The target was cytidine deaminase from Tylenchoidea, a group of nematodes, and the sequence used may be just one domain of the protein. The binding site lay where a helix near its N-terminus runs beside a pair of strands and their connecting loop.

Target sequence: MSSTISILTEEEKKLLIEQALNAQLNSYCPYSNFAVGAAILNSDGEIFKGVNVENASYGGTICAERSAICSAISTIGSKKFCPKGLCVTTNLPYPAAPCGICRQVLAEFGDYSILLYSTKTKDLNITSISELLPMGFSKKDIDKHEQMNKE

The starting design, a 73-residue minibinder: GPNYEGLSPEQRLERLKDRVWSAAIELRVYIARGLSDEAIEEKREDLRYARDRLEDHLIELGYEDLSQFFDFV

Structure prediction before any mutation:
């Protein structure tokens, strides 16, 4: 039913928000003027940052969340990457959740805390991967499908 | 009184404290990144506004010593 995820301390939440806000200032968003920052706290205490990087062509844009995952894995490798929390910052007038594609990408690496912060209202919504994607496609679904094909 | 729909006085207090904390972090980031004086001043005004609203609510609740509520990172 419920997943067991690590509880973020107040210091960890503040660090994530601060790092995501700092990253957000580096966003490349000339087409939308919609800057997004992201910060991932790994279970070993390391922080990895990302920003949206837009492209003029359809589908070339990379979201802040995926950018942060790419940075983390390219830096420490997939075996050491065990996220404990993620913060996403935007300037929308509410704490905006990741899009569906980003939720699926984030879910690849487990269930962990997600902090959604609006710089416009200064509101914070704390949620989790399992709350954002309760019936999401996962490696478990792939493994089950492969097992069925062997019969 | 009941001027804030859907929030208890305790819920409003927590929201106001969070807004002061968040405004302080935004200001710290802007200063550290060396943004323009205009941008930094806007964040100082955000913090000042958030502190004023928290202070007003604390006075409304009957607190006499407010210093404990303004110790931020």
């Amino acid at each position: 039913m419920s997943s067991t995820i690590s509880i973020l301390t107040e210091e960890e939440k503040k660090l994530l928000i601060e790092q995501a806000l700092n990253a957000q200032l580096n966003s490349y968003c000339p087409y939308s003027n919609f800057a997004v920052g992201a910060a991932i706290l790994n279970s070993d205490g390391e922080i990895f940052k990302g920003v949206n990087v837009e492209n003029a062509s359809y589908g070339g844009t990379i979201c802040a969340e995926r950018s942060a995952i790419c940075s983390a894995i390219s830096t420490i490798g997939s075996k050491k990457f065990c996220p404990k929390g993620l913060c996403v910052t935007t300037n929308l007038p509410y704490p905006a959740a990741p899009c569906g594609i980003c939720r699926q990408v984030l879910a690849e690496f487990g269930d962990y805390s997600i902090l959604l912060y609006s710089t416009k209202t200064k509101d914070l919504n704390i949620t989790s991967i399992s709350e954002l994607l309760p019936m999401g496609f996962s490696k478990k679904d792939i493994d089950k499908h492969e097992q069925m094909n062997k019969e | 009184g009941p001027n804030y729909e859907g929030l208890s006085p305790e819920q409003r207090l927590e929201r106001l404290k969070d807004r002061v904390w968040s405004a302080a972090i935004e200001l710290r980031v802007y200063i550290a990144r060396g943004l323009s004086d205009e941008a930094i001043e806007e964040k100082r005004e955000d913090l000042r506004y958030a502190r004023d609203r928290l202070e007003d609510h604390l006075i409304e609740l009957g607190y006499e010593d407010l210093s404990q509520f303004f110790d931020f990172v």

Every structure and every effect on binding described here was computed, and none was measured.

The binder's first helix made most of the starting interface. On the target's helix, its Trp21, Ile25, Val29 and Tyr30 covered a stripe running from Lys14 through Ile17, Glu18 and Leu21 to Leu25, while its Arg33 reached Asn22 and Asn26. On the strand side, binder Ser22 and Glu26 met target Tyr117, and binder Arg19 paired with target Asp123. Target Lys122 formed salt bridges with the binder's Glu26 and Asp46. All mutations were made in the binder, each time on the running best, meaning the best design up to that point.

The first design combined Arg19 to Asn, Arg33 to Gly and Lys43 to Trp, and its predicted interaction lost a great deal of strength against the starting design. It could not be placed reliably on the target. Asn cannot reproduce the salt bridge to target Asp123, Gly has no side chain to offer target Asn22 and Asn26, and Trp added bulk near target Lys122. Any of these could have contributed.

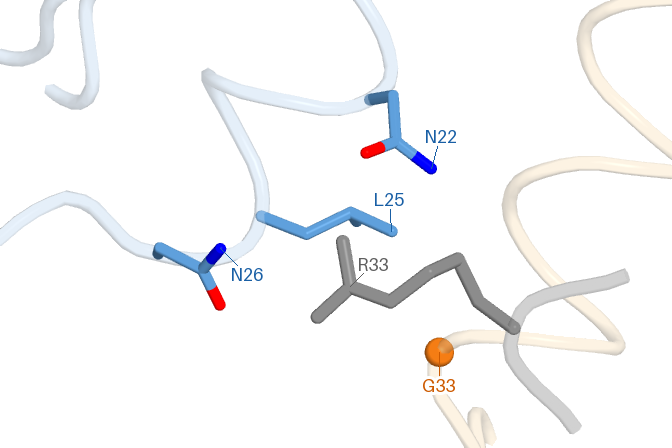
Arg33 to Gly beside target Asn22, Leu25 and Asn26, with the old side chain in gray, the new in orange and target residues in blue. Only one of the repeated predictions is pictured each time, with dashes for its possible hydrogen bonds; only those that persist from model to model count as bonds in the text.

Relative to the running best, Trp21 to Phe, Ser22 to Ala and Glu26 to Gln together made a better predicted binder. Phe21 kept the contacts with target Lys14 and Ile17 and added Lys13, while Ala22 stayed against target Tyr117. Gln26 gave up the salt bridge to target Lys122 but kept the hydrogen bond to Tyr117, so a neutral amide could evidently serve here. Binder Asp18 and Ile25 also gained contacts with target Leu124 and Ile17, respectively. A closer fit may explain the gain, though no single mutation could be credited. All three were carried forward.

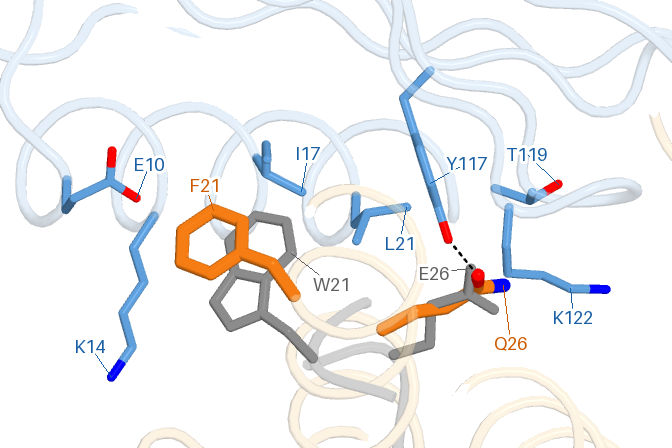
Glu26 to Gln and Trp21 to Phe, with target Lys14, Ile17, Leu21, Tyr117, Thr119 and Lys122.

Arg19 to Tyr, Ala23 to Glu and Gln26 to Pro were, as a set, a large loss for predicted binding. No dependable bound arrangement emerged. Proline was a natural suspect, since it lacks the backbone NH that a helix needs and could not replace the hydrogen bond from Gln26 to target Tyr117. The charge pairing with target Asp123 had been removed too.

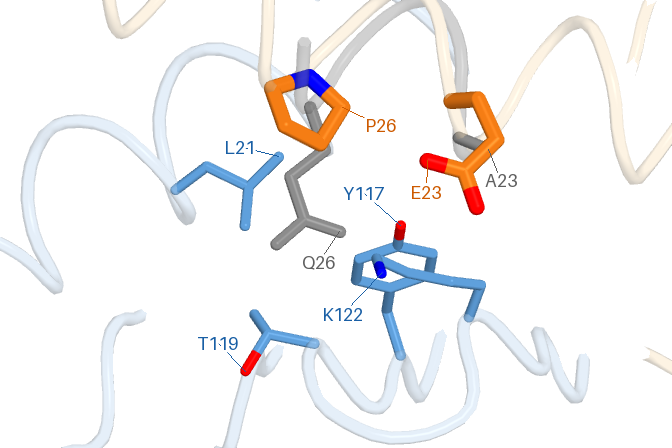
Gln26 to Pro and Ala23 to Glu near target Leu21, Tyr117, Thr119 and Lys122.

From what the model said, Asp18 to Ile, Arg19 to Gln and Ala23 to Glu likely diminished binding. Locally they looked productive. Ile18 added target Lys13 and Ile17 to its contact with Leu124, and Glu23 hydrogen-bonded to target Tyr117. Gln19 traded the Asp123 salt bridge for a hydrogen bond to the backbone of target Lys122. But the binder shifted, separating its Phe21 from target Lys13 and its Ile25 from target Lys14 and Ile17. The new contacts apparently did not repay the loss of the old ones.

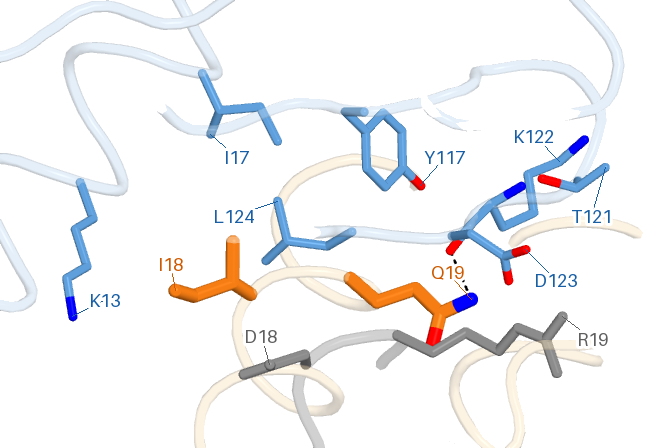
Arg19 to Gln and Asp18 to Ile, with target Lys13, Ile17, Lys122, Asp123 and Leu124.

The Tyr49 to Ala variant was predicted to keep about the strength of the running best. This position on the binder's second helix made no lasting target contact with either side chain, which probably explains why the ring was dispensable. The running best stayed as it was.

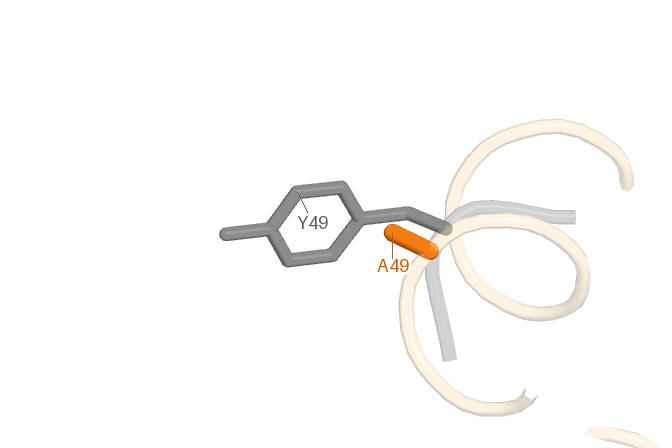
Tyr49 to Ala, with no target residue close enough to be drawn.

Gln26 to Asn, Arg28 to Gly, Val29 to Leu and Arg33 to Glu made a far poorer predicted binder, whose position on the target was uncertain. Asn is a methylene shorter than Gln and may have fallen short of target Tyr117. Leu demanded more room where Val had met target Glu18, Leu21 and Asn22. Gly tends to destabilize helices, and Glu could not donate the hydrogen bonds that Arg33 had. These possible costs could not be separated.

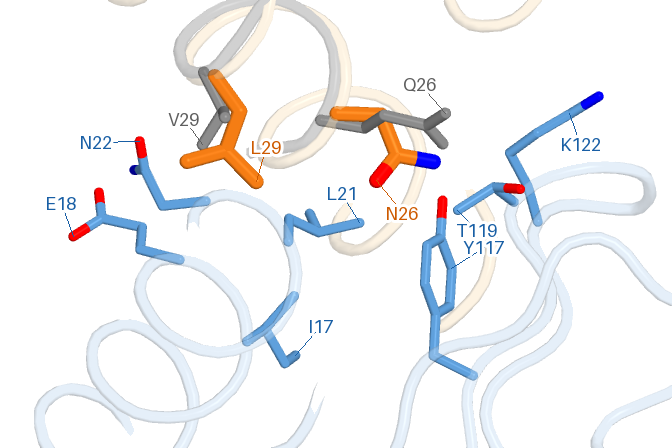
Gln26 to Asn and Val29 to Leu, laid onto the earlier design's pose, near target Glu18, Leu21, Asn22 and Tyr117.

Asp18 to Tyr, Ile25 to Phe and Lys43 to Leu together were a severe loss for computed binding, and left no trustworthy complex to inspect. Ile25 had sat against target Lys14, Ile17 and Glu18, where a rigid ring might have held the two helices apart. Tyr also added bulk beside target Leu124, and Leu could not make the hydrogen bond from Lys43 to the backbone of target Thr119.

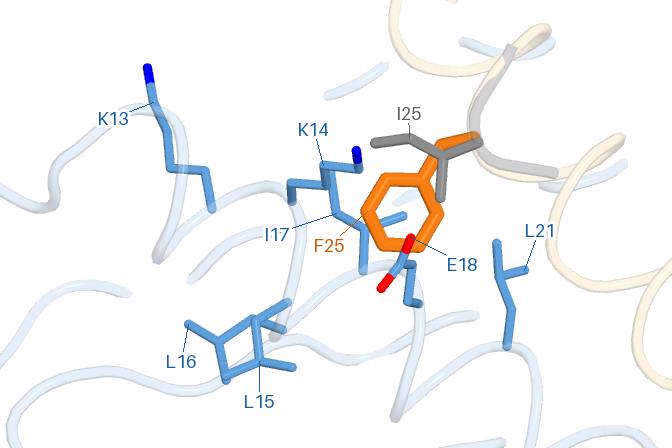
Ile25 to Phe, laid onto the earlier design's pose, beside target Lys14, Ile17, Glu18 and Leu21.

According to the model, Asp18 to Ser, Ile25 to Asn, Gln26 to Val and Arg33 to Tyr likely diminished binding greatly. The binder found no convincing placement. The central pair of mutations reversed the local chemistry, putting a polar amide against the greasy target Ile17 and a hydrocarbon where target Tyr117 had found a hydrogen-bond partner. That was a plausible cause, although the other two mutations may have shared in it.

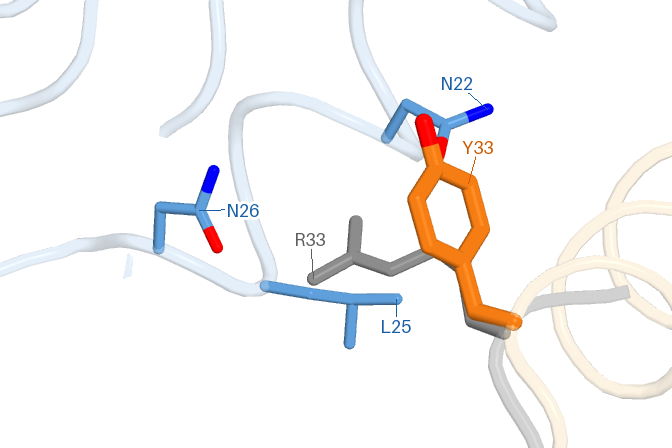
Arg33 to Tyr, laid onto the earlier design's pose, near target Asn22, Leu25 and Asn26.

With Ala23 to Gln, Val29 to His and Arg33 to Ser, the predicted interaction lost much of its strength, and the docking was again unreliable. His brought a larger, polar ring to the place where Val had rested on target Leu21, and Ser may have been too short to reach target Asn22. Ala23 had only grazed target Tyr117 and Lys122, so the effect of lengthening it was hard to judge.

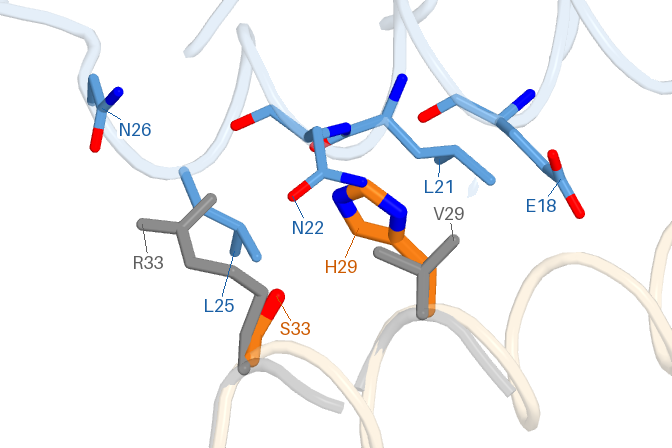
Val29 to His and Arg33 to Ser, laid onto the earlier design's pose, with target Glu18, Leu21, Asn22, Leu25 and Asn26.

Relative to the running best, Tyr4 to Leu, Leu35 to Met, Arg48 to Glu and Phe70 to Leu gave a much poorer binder in the calculations. Only position 35 touched the target consistently, and Met kept its contact with target Leu25. Elsewhere, binder Phe21, Gln26 and Lys43 lost contacts with target Lys13, Tyr117 and Thr119, respectively. Contacts at the mutated positions did not explain the drop, which may have reflected a change within the binder itself.

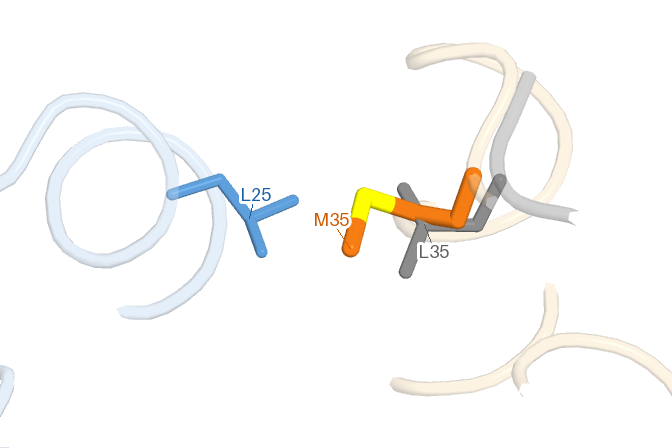
Leu35 to Met beside target Leu25.

Asn3 to Phe, Ile25 to Val, Arg33 to Asn and His57 to Gln were jointly a gain for predicted binding. Asn3 had made no stable contact, but Phe3 lay against target Pro95, Asp123, Leu124 and Asn125. Binder Tyr4 joined in at target Asp123, and binder Ala22 reached target Leu124. Val25 kept target Ile17 and Glu18 while releasing Lys14. Asn33 retained a hydrogen bond to target Asn22 and contact with Leu25, though not the bond to Asn26, and position 57 stayed off the interface. Burying an aromatic ring on a fresh patch was an attractive explanation, but it was not tested alone. All four mutations entered the running best.

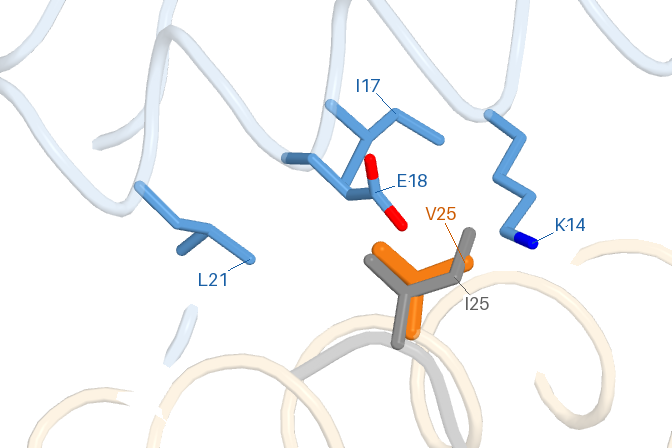
Ile25 to Val, with target Lys14, Ile17, Glu18 and Leu21.

From what the model said, Arg19 to Lys likely had little effect on binding. Lys kept both the salt bridge to target Asp123 and the contact with Lys122, as one long cation replacing another might. It added a hydrogen bond to the backbone of target Thr121 without evident benefit, and Arg was retained.

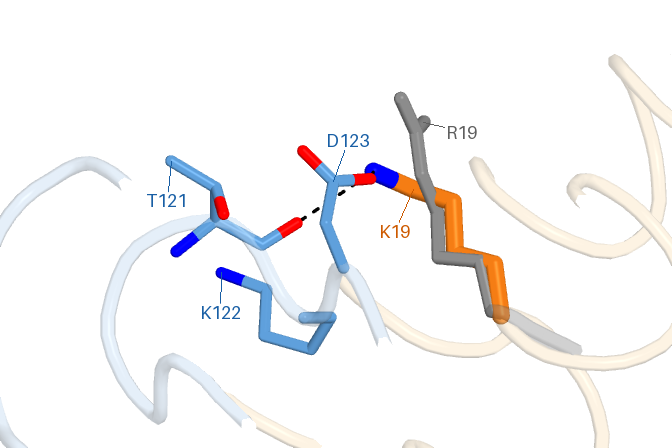
Arg19 to Lys near target Thr121, Lys122 and Asp123.

The variant carrying Tyr4 to Glu, Arg15 to Lys and Phe21 to Leu lost predicted strength against the running best. Tyr4 had both touched and hydrogen-bonded to target Asp123, whereas Glu, which shares that residue's charge, did neither. Binder Phe3 also came away from target Pro95, Asp123 and Asn125. The binder's new Leu21 kept target Lys13 and Lys14 but missed Ile17, and position 15 remained marginal. Both the N-terminal loop and the helix seemed to have loosened their hold.

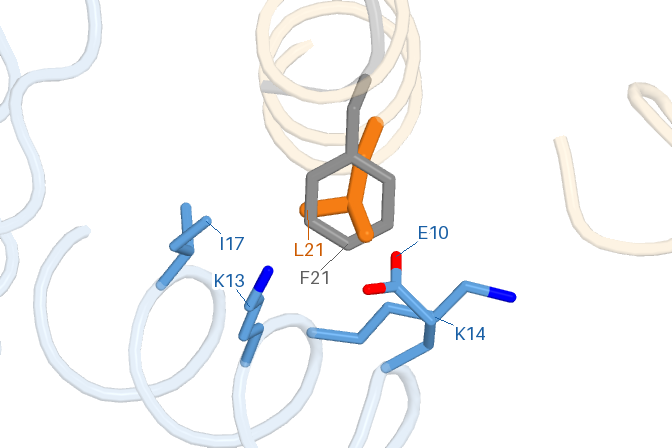
Phe21 to Leu, with target Glu10, Lys13, Lys14 and Ile17.

Lys43 to Asn, on its own, made a better predicted binder than the running best. Lys43, on the second helix, had held a positive charge close to target Lys122, and Asn hydrogen-bonded to that lysine instead. Binder Gln26 also gained contact with Lys122 and a hydrogen bond to the backbone of target Thr119. Replacing repulsion with a polar partner was the likely benefit, and Asn43 was carried forward.

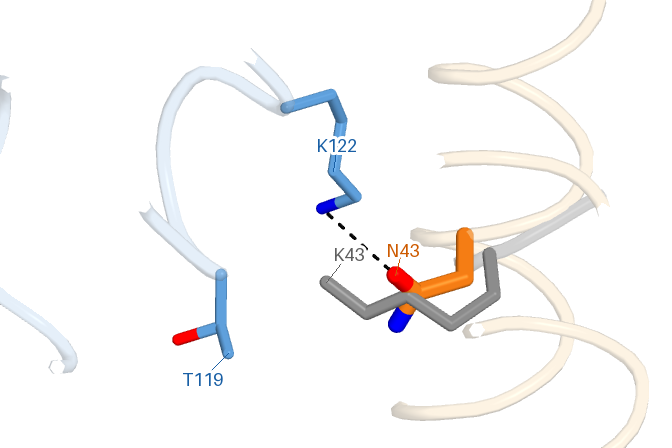
Lys43 to Asn near target Thr119 and Lys122.

Gln26 to Lys was a large loss for predicted binding. Lys still lay against target Leu21, Tyr117 and Thr119 and still bonded to the Thr119 backbone. However, it lost the hydrogen bond to Tyr117 and set a positive charge beside target Lys122, which also lost its bond to binder Asn43. Filling the space was evidently not enough. Both Glu and Gln had offered an oxygen able to accept a hydrogen bond, and Lys had none.

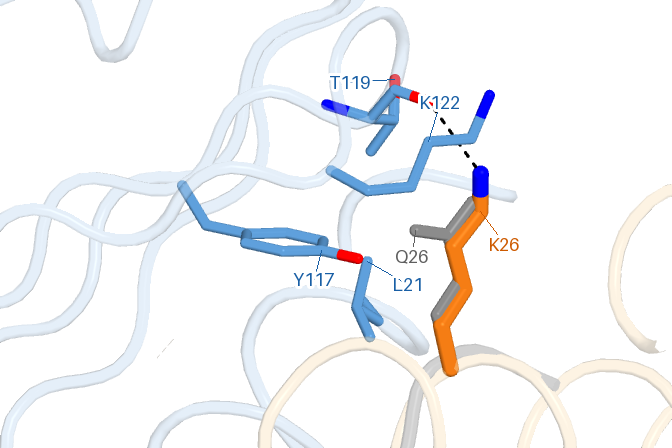
Gln26 to Lys among target Leu21, Tyr117, Thr119 and Lys122.

In the model, Phe21 to Lys, Val29 to Ser and Tyr30 to Leu likely diminished binding sharply, leaving no well-defined complex. Phe21 had rested on target Lys13, Lys14 and Ile17. Lysines can offer their hydrocarbon stems to a ring, but their charged tips would repel another lysine. Ser also reduced the nonpolar cover on target Leu21, while Tyr30 had been only lightly engaged.

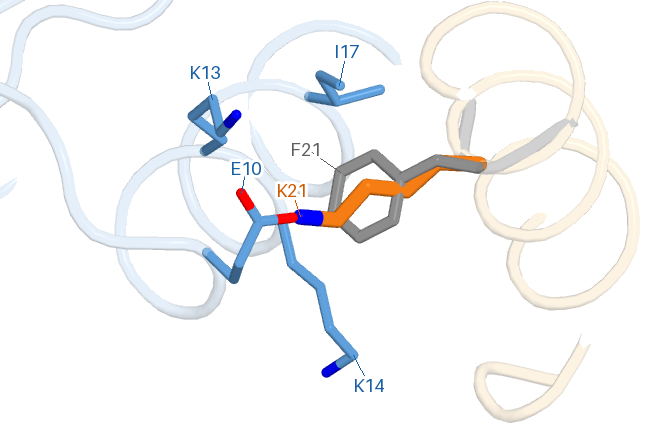
Phe21 to Lys, laid onto the earlier design's pose, near target Glu10, Lys13, Lys14 and Ile17.

The predicted interaction of the Phe3 to Asp, Arg15 to Thr and Tyr30 to Val variant was weaker than that of the running best. None of the new side chains held a target contact. Positions 15 and 30 had contributed little directly, but Phe3 had covered the patch around target Pro95 and Leu124, where a small acid would bury poorly and face target Asp123. Binder Tyr4 let go of Asp123 too, and binder Leu35 left target Leu25. The result supported a role for Phe3 without isolating it.

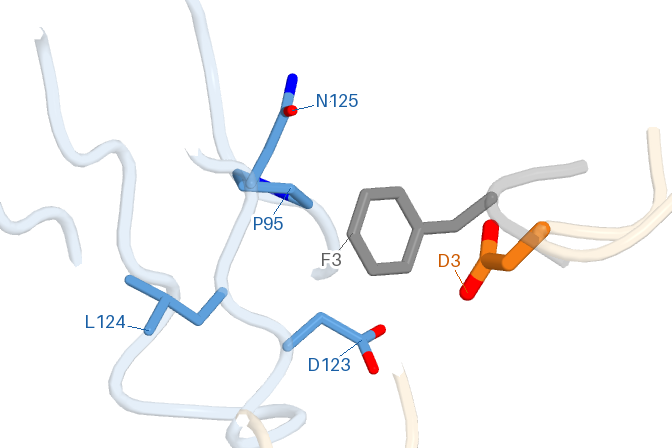
Phe3 to Asp, with target Pro95, Asp123, Leu124 and Asn125.

Relative to the running best, Ala22 to Asp made a far poorer predicted binder. Asp kept the contact and backbone hydrogen bond with target Tyr117 but lost target Leu124. Binder Phe3 parted from Leu124 and Asn125, and binder Tyr4 lost its hydrogen bond to Asp123. Ser and Ala had both been accommodated here, which suggested that a larger, charged group was costly in this snug and mostly nonpolar spot.

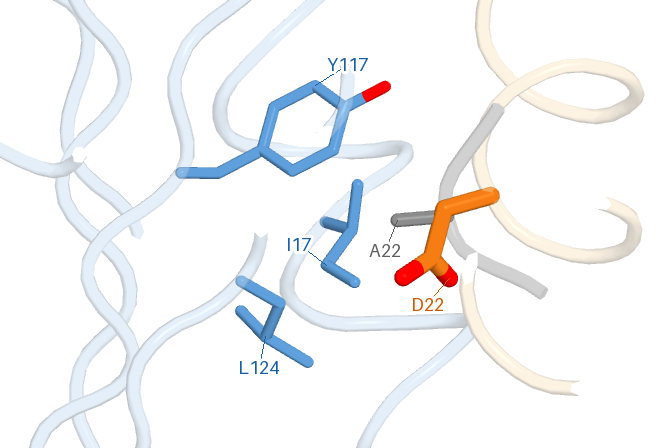
Ala22 to Asp near target Ile17, Tyr117 and Leu124.

Arg19 to Met was roughly binding-neutral in the prediction, and was not adopted. Met kept the contact with target Lys122 but could form no salt bridge to Asp123. Since Arg, Lys and Met performed alike, a long side chain alongside Lys122 appeared sufficient in this setting, with or without a charge.

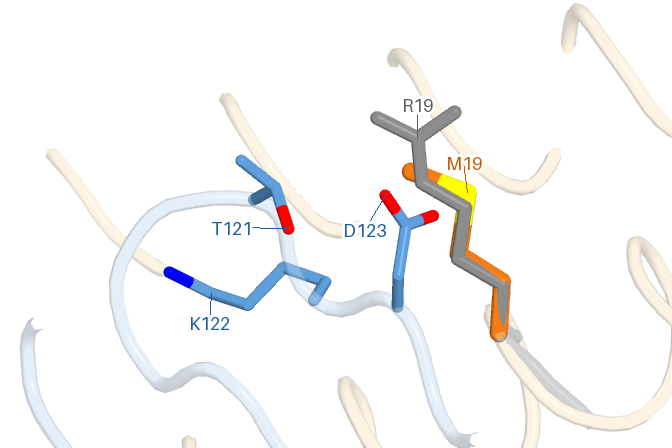
Arg19 to Met near target Thr121, Lys122 and Asp123.

The best design overall was the one completed by Lys43 to Asn. It also carried Asn3 to Phe, Trp21 to Phe, Ser22 to Ala, Ile25 to Val, Glu26 to Gln, Arg33 to Asn and His57 to Gln. Its interface was modelled with confidence, and it was predicted to bind far better than the starting design.

Final sequence: GPFYEGLSPEQRLERLKDRVFAAAVQLRVYIANGLSDEAIEENREDLRYARDRLEDQLIELGYEDLSQFFDFV

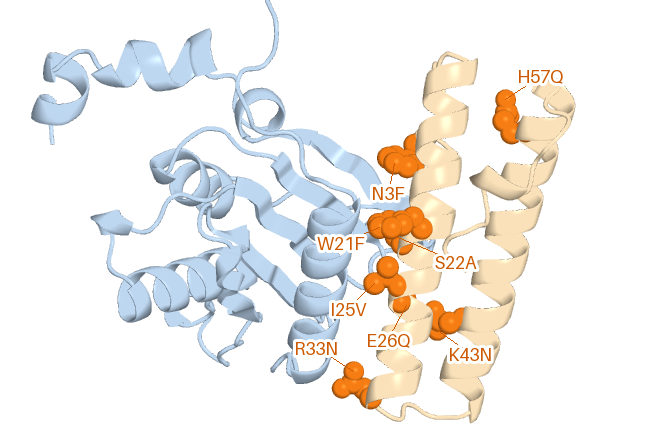
The whole final complex, with the target in pale blue, the binder in pale orange and the side chains that differ from the start as orange spheres.

Against the target's helix, the predictions favored an aromatic ring at binder position 21, over Lys13, Lys14 and Ile17, followed by compact hydrophobic residues at 25 and 29, over Ile17, Glu18 and Leu21. Binder Asn33 and Leu35 finished that stripe at target Asn22 and Leu25. At the other end, binder Phe3 and Tyr4 were favored on the patch around target Pro95, Asp123 and Leu124. These preferences came from combined mutations and were correspondingly less certain.

The clearest predicted preferences lay around target Tyr117 and Lys122. Binder position 22 needed a small, uncharged side chain, position 26 a Gln-like group able to hydrogen-bond to Tyr117, and position 43 a neutral polar partner for Lys122, alongside the salt bridge from binder Asp46. Position 19 accepted long side chains with or without a positive charge. The predictions argued against lysine at 26 or 43 and against an acid at 22, and, more tentatively, against bulky or polar residues at 25 and 29 and helix-disrupting residues in the first helix.